# A nanobody against a cupin barrel

The target was a cupin 2 conserved barrel domain protein, one of a family built around a small barrel of beta strands. The site combined strand residues, including a glutamate and two arginines, with a loop stretch carrying leucine, histidine, proline and phenylalanine side chains.

Target sequence: MEREEFTQILAREGFKEVVTVTREPDGFLDAHTHPFEAKALILRGELQIKTGSAEQTYQAGQVFHLFADEPHSETYGPEGVAYLVGRK

Starting nanobody: QVQLQESGGGLVQAGGSLRLSCAASGRTSSFKDMGWFRQAPGKEREFVATIRLSGGTPYYTDSVKGRFTISRDNAKNTVYLQMNSLKPDDTAVYYCAANIDGVIDPSSLYNYHYWGQGTQVTVSS

Structure prediction before any mutation:
Amino acid sequence: MEREEFTQILAREGFKEVVTVTREPDGFLDAHTHPFEAKALILRGELQIKTGSAEQTYQAGQVFHLFADEPHSETYGPEGVAYLVGRK
Amino acid sequence: QVQLQESGGGLVQAGGSLRLSCAASGRTSSFKDMGWFRQAPGKEREFVATIRLSGGTPYYTDSVKGRFTISRDNAKNTVYLQMNSLKPDDTAVYYCAANIDGVIDPSSLYNYHYWGQGTQVTVSS
């Protein structure tokens, strides 16, 4: 999916906070929850997300979606990751 | 795994004081800021205060300036919220939160990735 198409989707779905996030090579966020929904397009690098029932790796052009209060952890690839994320 | 544990909530009369604590455990060395948000029934969660763990001036929402003080104890991996001159409007669940990026907008809950379970503060008239 291209960046412009993704930003139009975020607008139509009511995502108000749209920012680019960059994470360090081989970094991680331990298991956590947050009170907001997130939808993101990977711009470069790699991100693995583990949820209670699933584990999935995302690369450039792929989209991930996390609901509010959904428990998850994040692991970043050897070149880190950059993604464009909407939050609501 | 990382955990944030709030404590110190309770029932207090207007004009009274409470001190909240948030103990962080697990892999916390990446934390840049820690702070407090609160949520009253039927309302959105709102920013209260934040402190940079490396040092600097804390930031407060306008309605608590001069009444609330955020502080930290590095030896205990704990932040505190001293709440003085409490008003009924301060009644809420208070949540501890942390980020790893440093805050550009400390009032945005979207900049905080780790959250505690919350502690109830009730201020009676």

All structures were modeled, and every verdict on binding is a prediction from those models, not a measurement. Residues are numbered sequentially along each chain, not by an antibody scheme.

The nanobody's CDR3 loop initially spanned the target's loop residues Leu29, Asp30, His32 and Phe36 and its strand residues Glu17, Arg23, Arg87 and Lys88. Arg27 of CDR1 met target Phe28 and Asp30, while framework residues touched target Asp30, His34 and Pro35. Every swap was made in the nanobody, and each variant was built from and compared with the reference, the best design up to that point.

## CDR3 and the CDR1 edge

The first variant changed leucine 109 to proline and tyrosine 110 to aspartate. Leu109 had rested on target Phe36, while Tyr110 lay against target Glu17, Phe36, Arg87 and Lys88 and made a backbone hydrogen bond to Arg87. It ranked far worse, with no reliable bound structure. Proline restricts the backbone, and aspartate replaces a broad ring with a negative charge near Glu17, so either could have been responsible.

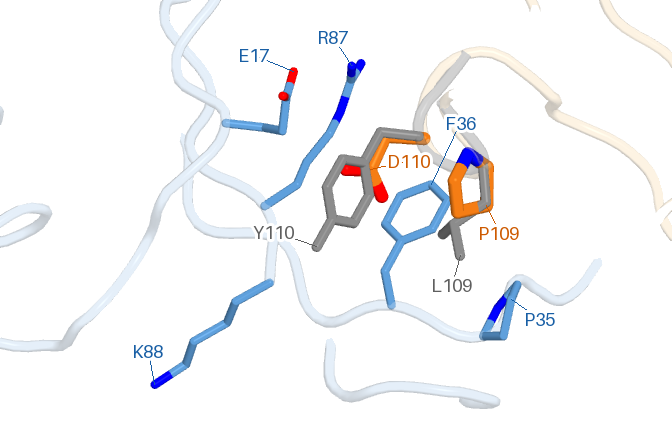
Leucine 109 to proline and tyrosine 110 to aspartate, overlaid on the earlier pose near target Glu17, Phe36 and Arg87, with old side chains gray, new ones orange and target residues blue. Throughout, dashed lines are the polar contacts of just the one model drawn; only those that persist from model to model count as bonds in the text.

Next came serine 30 to histidine, at a CDR1 position with no consistent target contact. This ranked better and became the reference. His30 only grazed target Leu29 and Asp30, but nanobody Arg27 gained a hydrogen bond to the backbone of target Phe28. The benefit may have been indirect, through a better-placed CDR1.

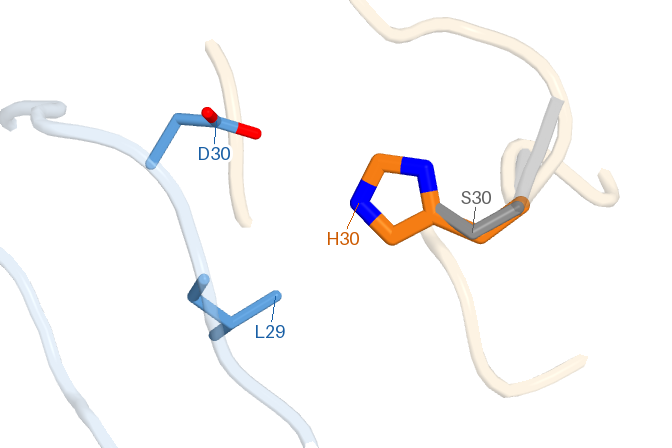
Serine 30 to histidine beside target Leu29 and Asp30.

Isoleucine 100 to tryptophan was paired with aspartate 101 to glutamate. Ile100 had leaned on target Leu29, and Asp101 formed a salt bridge with target Arg23. The pair ranked far worse, and the model could not place the nanobody with confidence. The negative charge survived, so tryptophan's bulk or glutamate's extra reach may have spoiled the fit.

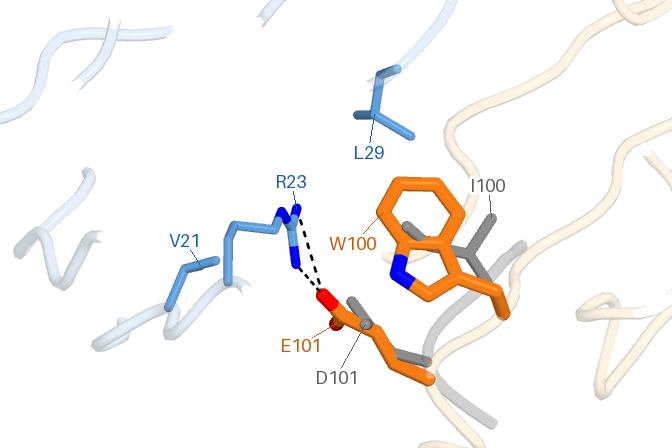
Isoleucine 100 to tryptophan and aspartate 101 to glutamate near target Arg23 and Leu29.

Another variant returned histidine 30 to serine and changed tyrosine 110 to serine, altering both the light CDR1 contact and the ring lying against target Phe36 and Arg87. It ranked far worse and lacked a dependable pose. The starting design had docked with Ser30, which points to the lost ring as the main cause.

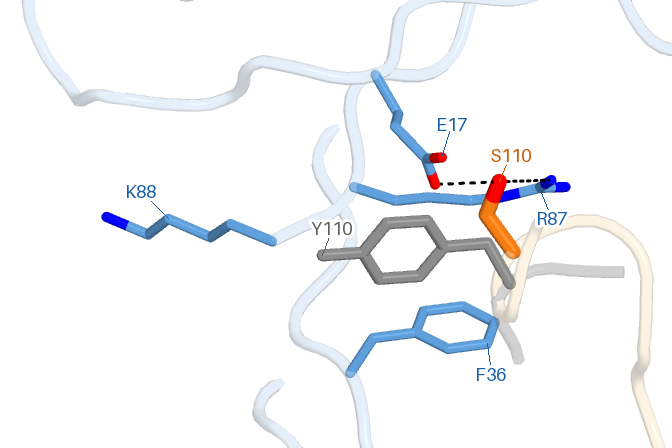
Tyrosine 110 to serine beside target Glu17, Phe36, Arg87 and Lys88.

## CDR3 across Arg23, Leu29 and Phe36

Isoleucine 100 to tyrosine and leucine 109 to phenylalanine put rings where aliphatic side chains had met target Leu29 and Phe36, respectively. The result ranked worse. Tyr100 still touched Leu29, and Phe109 reached target Pro35 as well as Phe36, but nanobody Tyr114 no longer packed against target Asp30. Added bulk may have shifted the loop, trading one contact for another.

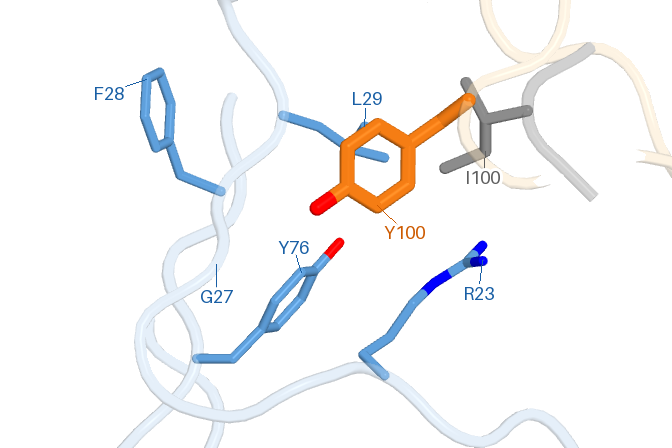
Isoleucine 100 to tyrosine near target Arg23, Phe28 and Leu29.

Three swaps then came together: isoleucine 100 to phenylalanine, leucine 109 to alanine and tyrosine 114 to proline. The first two sites had touched target Leu29 and Phe36. Tyr114 had covered target Leu29, Asp30 and His32 and hydrogen-bonded to the Asp30 backbone. This combination ranked far worse, leaving no trustworthy complex. It probably removed too much packing surface, though no single swap could be blamed.

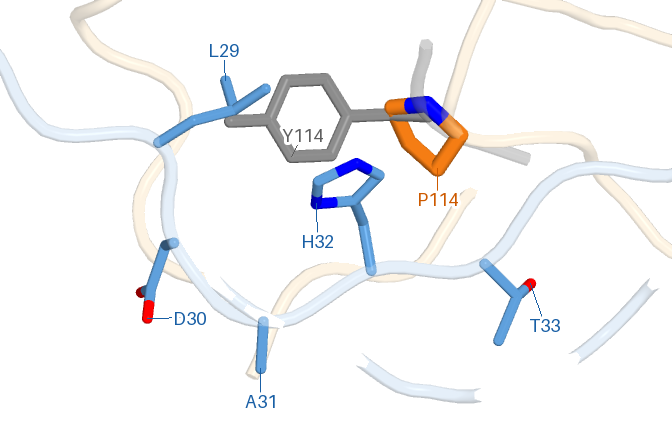
Tyrosine 114 to proline beside target Leu29, Asp30 and His32.

Aspartate 101 to glycine accompanied tyrosine 112 to threonine. Asp101 had paired with target Arg23, whereas Tyr112 only brushed target His34 and Phe36. The variant ranked far worse, and its docking was uncertain. Glycine cannot form the salt bridge and loosens the backbone, while the tyrosine might have helped support the loop.

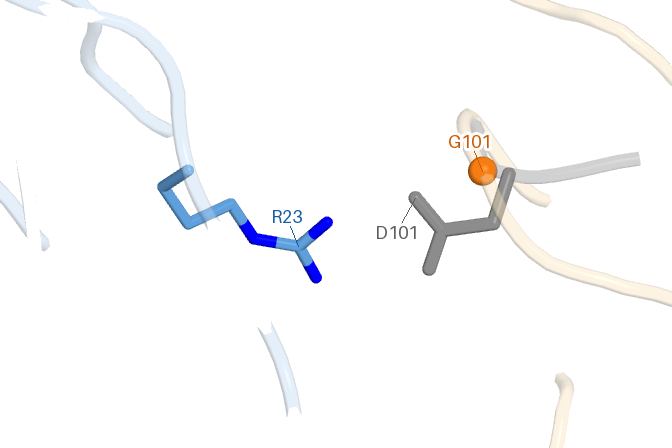
Aspartate 101 to glycine, overlaid on the earlier pose near target Arg23.

Aspartate 101 to phenylalanine, leucine 109 to phenylalanine and tyrosine 114 to leucine altered the nanobody's contacts with target Arg23, Phe36 and the Leu29 to His32 stretch. Together they ranked far worse, with no convincing binding mode. Extra hydrophobic surface apparently could not replace a charge pair and a well-placed ring.

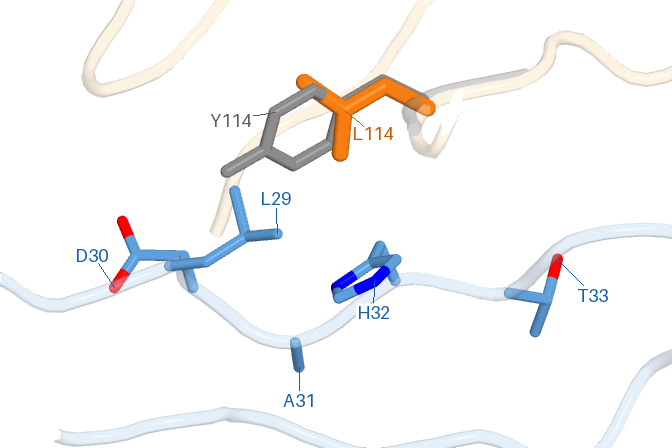
Tyrosine 114 to leucine, from the three-swap variant, near target Leu29, Asp30 and His32.

Leucine 109 to tyrosine was combined with tyrosine 114 to methionine, at the positions facing target Phe36 and the Leu29 to His32 stretch. This too ranked far worse and gave no reliable pose. Flexible methionine may be a poor substitute for a flat ring, and tyrosine may have crowded position 109.

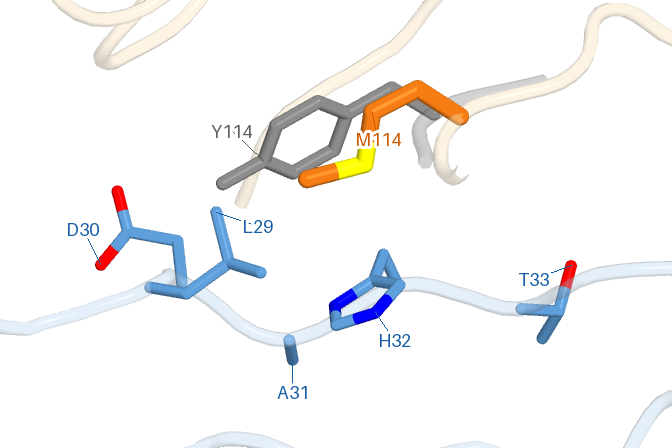
Tyrosine 114 to methionine near target Leu29, Asp30 and His32.

Tyrosine 114 to leucine was then tried alone, replacing the side chain that lay over target Leu29, Asp30 and His32. It ranked worse, and the nanobody's placement became doubtful. Hydrophobicity alone therefore seemed insufficient here. The drop was smaller than in the three-swap variant containing Leu114, suggesting that the other swaps there had added a cost.

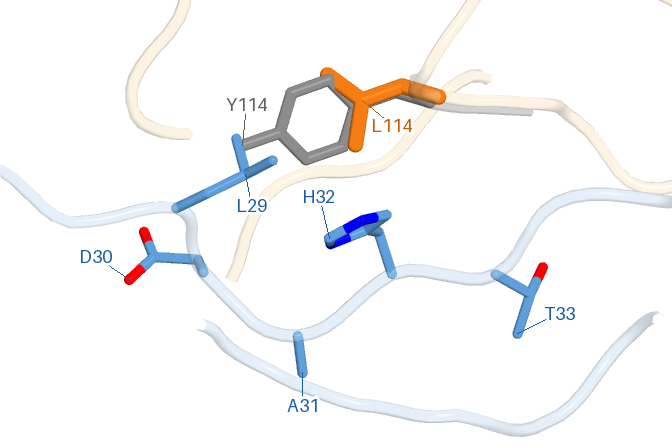
Tyrosine 114 to leucine as a single swap beside target Leu29, Asp30 and His32.

Aspartate 101 to lysine and tyrosine 110 to asparagine changed the partner of target Arg23 and the ring against target Glu17, Phe36, Arg87 and Lys88. The variant ranked far worse, without a credible docked structure. Lysine would be expected to repel Arg23, and small, polar asparagine offers much less packing surface than tyrosine.

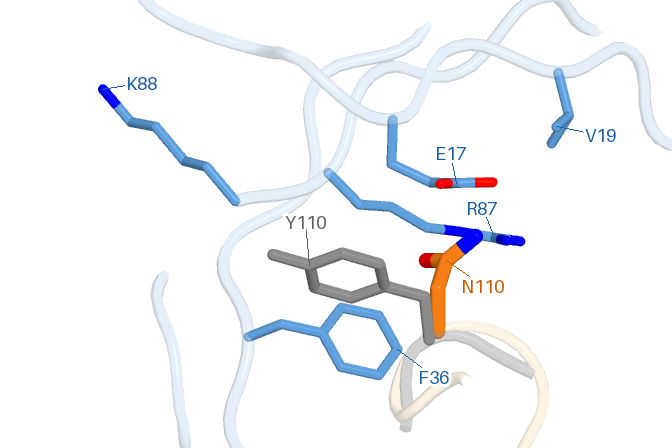
Tyrosine 110 to asparagine, overlaid on the earlier pose near target Glu17, Phe36 and Arg87.

## The C-terminal half of CDR3

Tyrosine 110 to phenylalanine came with histidine 113 to asparagine. Tyr110 had occupied the patch around target Phe36 and Arg87, and His113 had hydrogen-bonded to target Arg23. The pair ranked better and was carried forward. Phe110 kept all the tyrosine's contacts, including the backbone hydrogen bond, so the hydroxyl appeared dispensable. Asn113 lacked the bond to Arg23 and lightly touched target Arg23, Leu29, His32, Thr33 and His34. These contacts did not clearly explain the gain.

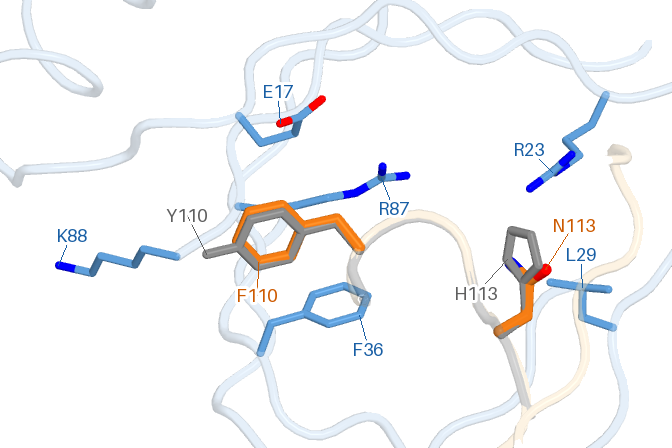
Tyrosine 110 to phenylalanine and histidine 113 to asparagine among target Glu17, Arg23, Leu29, Phe36 and Arg87.

On that reference, the swaps were isoleucine 104 to aspartate, asparagine 111 to lysine and tyrosine 114 to phenylalanine. Ile104 had no lasting target contact, Asn111 grazed target Arg87, and Tyr114 packed against the target loop and bonded to its Asp30 backbone. Ranking better, this variant became the reference. Lys111 formed a salt bridge with target Glu17, Phe114 kept the packing without the hydrogen bond, and Asp104 stayed clear of the target. Nanobody Arg27 also gained packing against target Asp30. The new charge pair plausibly helped, but its contribution was not isolated.

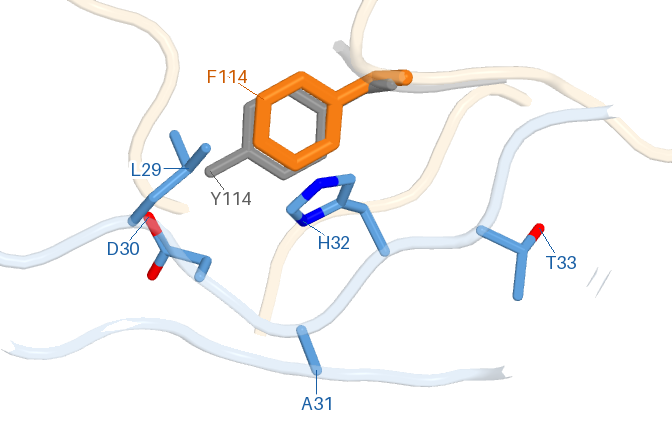
Tyrosine 114 to phenylalanine beside target Leu29, Asp30 and His32.

## CDR1 and the flanks of CDR3

Arginine 27 to histidine was paired with tyrosine 112 to tryptophan. Arg27 had packed against target Phe28 and Asp30, hydrogen-bonding to the former's backbone and forming a salt bridge with the latter. Tyr112 had only skimmed target His34 and Phe36. The variant ranked far worse and had no well-defined pose. Shorter, mostly neutral histidine probably could not reproduce arginine's contacts, though tryptophan might also have crowded the loop.

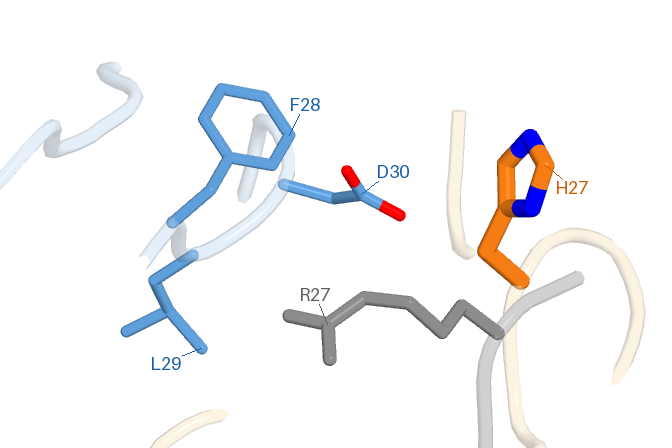
Arginine 27 to histidine near target Phe28, Leu29 and Asp30.

Aspartate 101 to threonine, on its own, replaced the salt-bridge partner of target Arg23. It ranked worse. Thr101 made only marginal contact with Arg23, suggesting that a small polar group could not substitute for the negative charge.

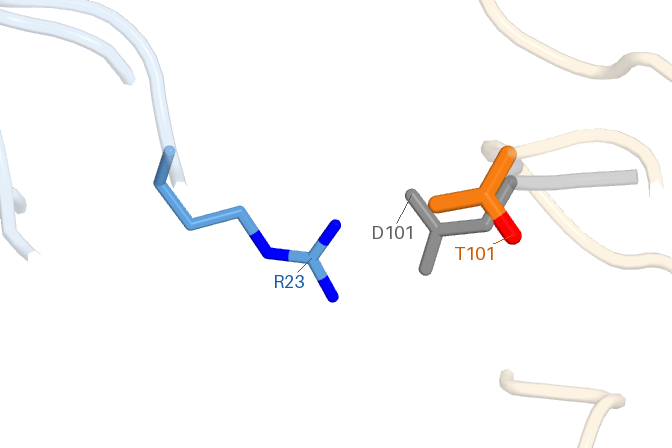
Aspartate 101 to threonine beside target Arg23.

Aspartate 33 to leucine and asparagine 99 to serine changed CDR1 and CDR3 positions that had no regular contact with the target. This pair ranked better and became the reference. Neither new residue engaged the target, but nanobody Ser108 gained a hydrogen bond to target Glu17. One or both swaps may have adjusted how CDR3 sat.

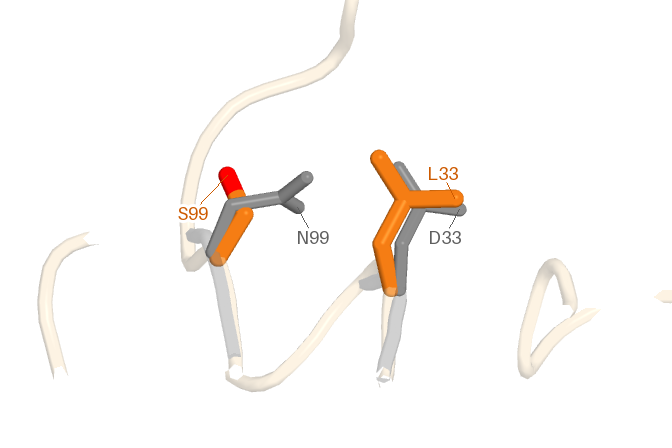
Aspartate 33 to leucine and asparagine 99 to serine, with no target residue near enough to draw.

Serine 108 to glutamine, asparagine 113 to lysine and phenylalanine 114 to aspartate were tested together. Ser108 had bonded to target Glu17, Asn113 had brushed target Arg23 and the neighboring loop, and Phe114 had covered target Leu29, Asp30 and His32. The variant ranked far worse, with no secure placement. Besides removing a ring, it potentially set like charges together: Asp114 near target Asp30, and Lys113 near target Arg23.

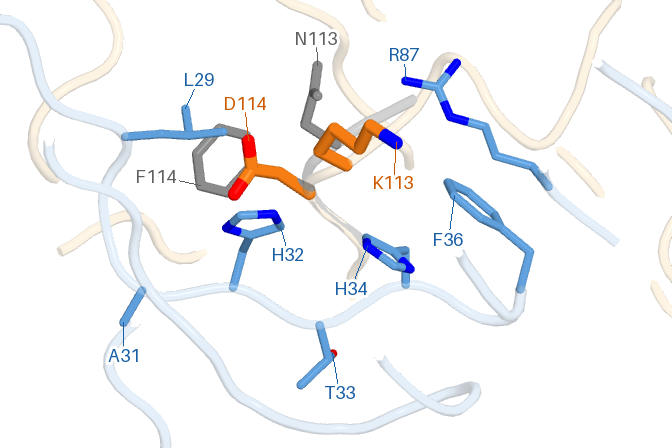
Phenylalanine 114 to aspartate and asparagine 113 to lysine, overlaid on the earlier pose near target Leu29, His32 and His34.

## What the target wants

The best design was the variant that introduced Leu33 and Ser99, and it also retained His30, Asp104, Phe110, Lys111, Asn113 and Phe114. It ranked far better than the start, with a confidently predicted interface.

Final nanobody: QVQLQESGGGLVQAGGSLRLSCAASGRTSHFKLMGWFRQAPGKEREFVATIRLSGGTPYYTDSVKGRFTISRDNAKNTVYLQMNSLKPDDTAVYYCAASIDGVDDPSSLFKYNFWGQGTQVTVSS

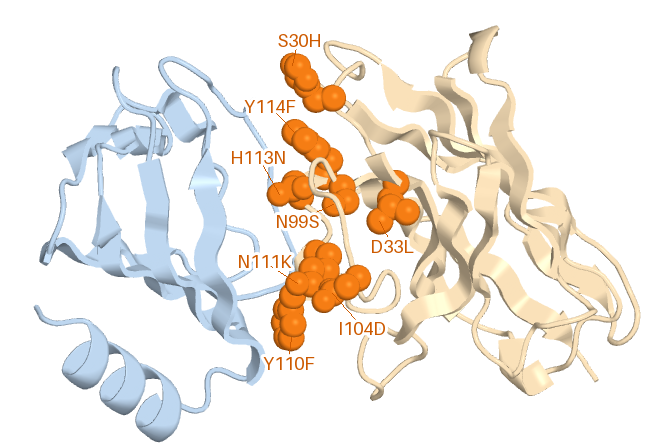
The final complex, with the target pale blue, the nanobody pale orange and side chains differing from the start as orange spheres.

The predictions favored aromatic rings at nanobody positions 110 and 114, the first against target Phe36, Arg87 and their neighbors, the second over target Leu29, Asp30 and His32. Tyrosine or phenylalanine served at both. Around them, they favored complementary charges: nanobody Arg27 with target Asp30, Asp101 with target Arg23, and Lys111 with target Glu17, although Lys111 also lay near the like-charged target Arg87. Nanobody Ser108 supplied a further hydrogen bond to Glu17.

Medium-sized aliphatic side chains were retained at nanobody Ile100, against target Arg23 and Leu29, and Leu109, against target Phe36, though neither position was tested alone. Framework Val2, Arg45 and Trp115 completed the interface and were never varied.

The predictions argued against giving up either ring or removing the negative charge at 101 and, more tentatively, against replacing Arg27 or adding bulk at 100 and 109. They favored keeping those core contacts while tuning nearby positions, including ones that hardly touch the target.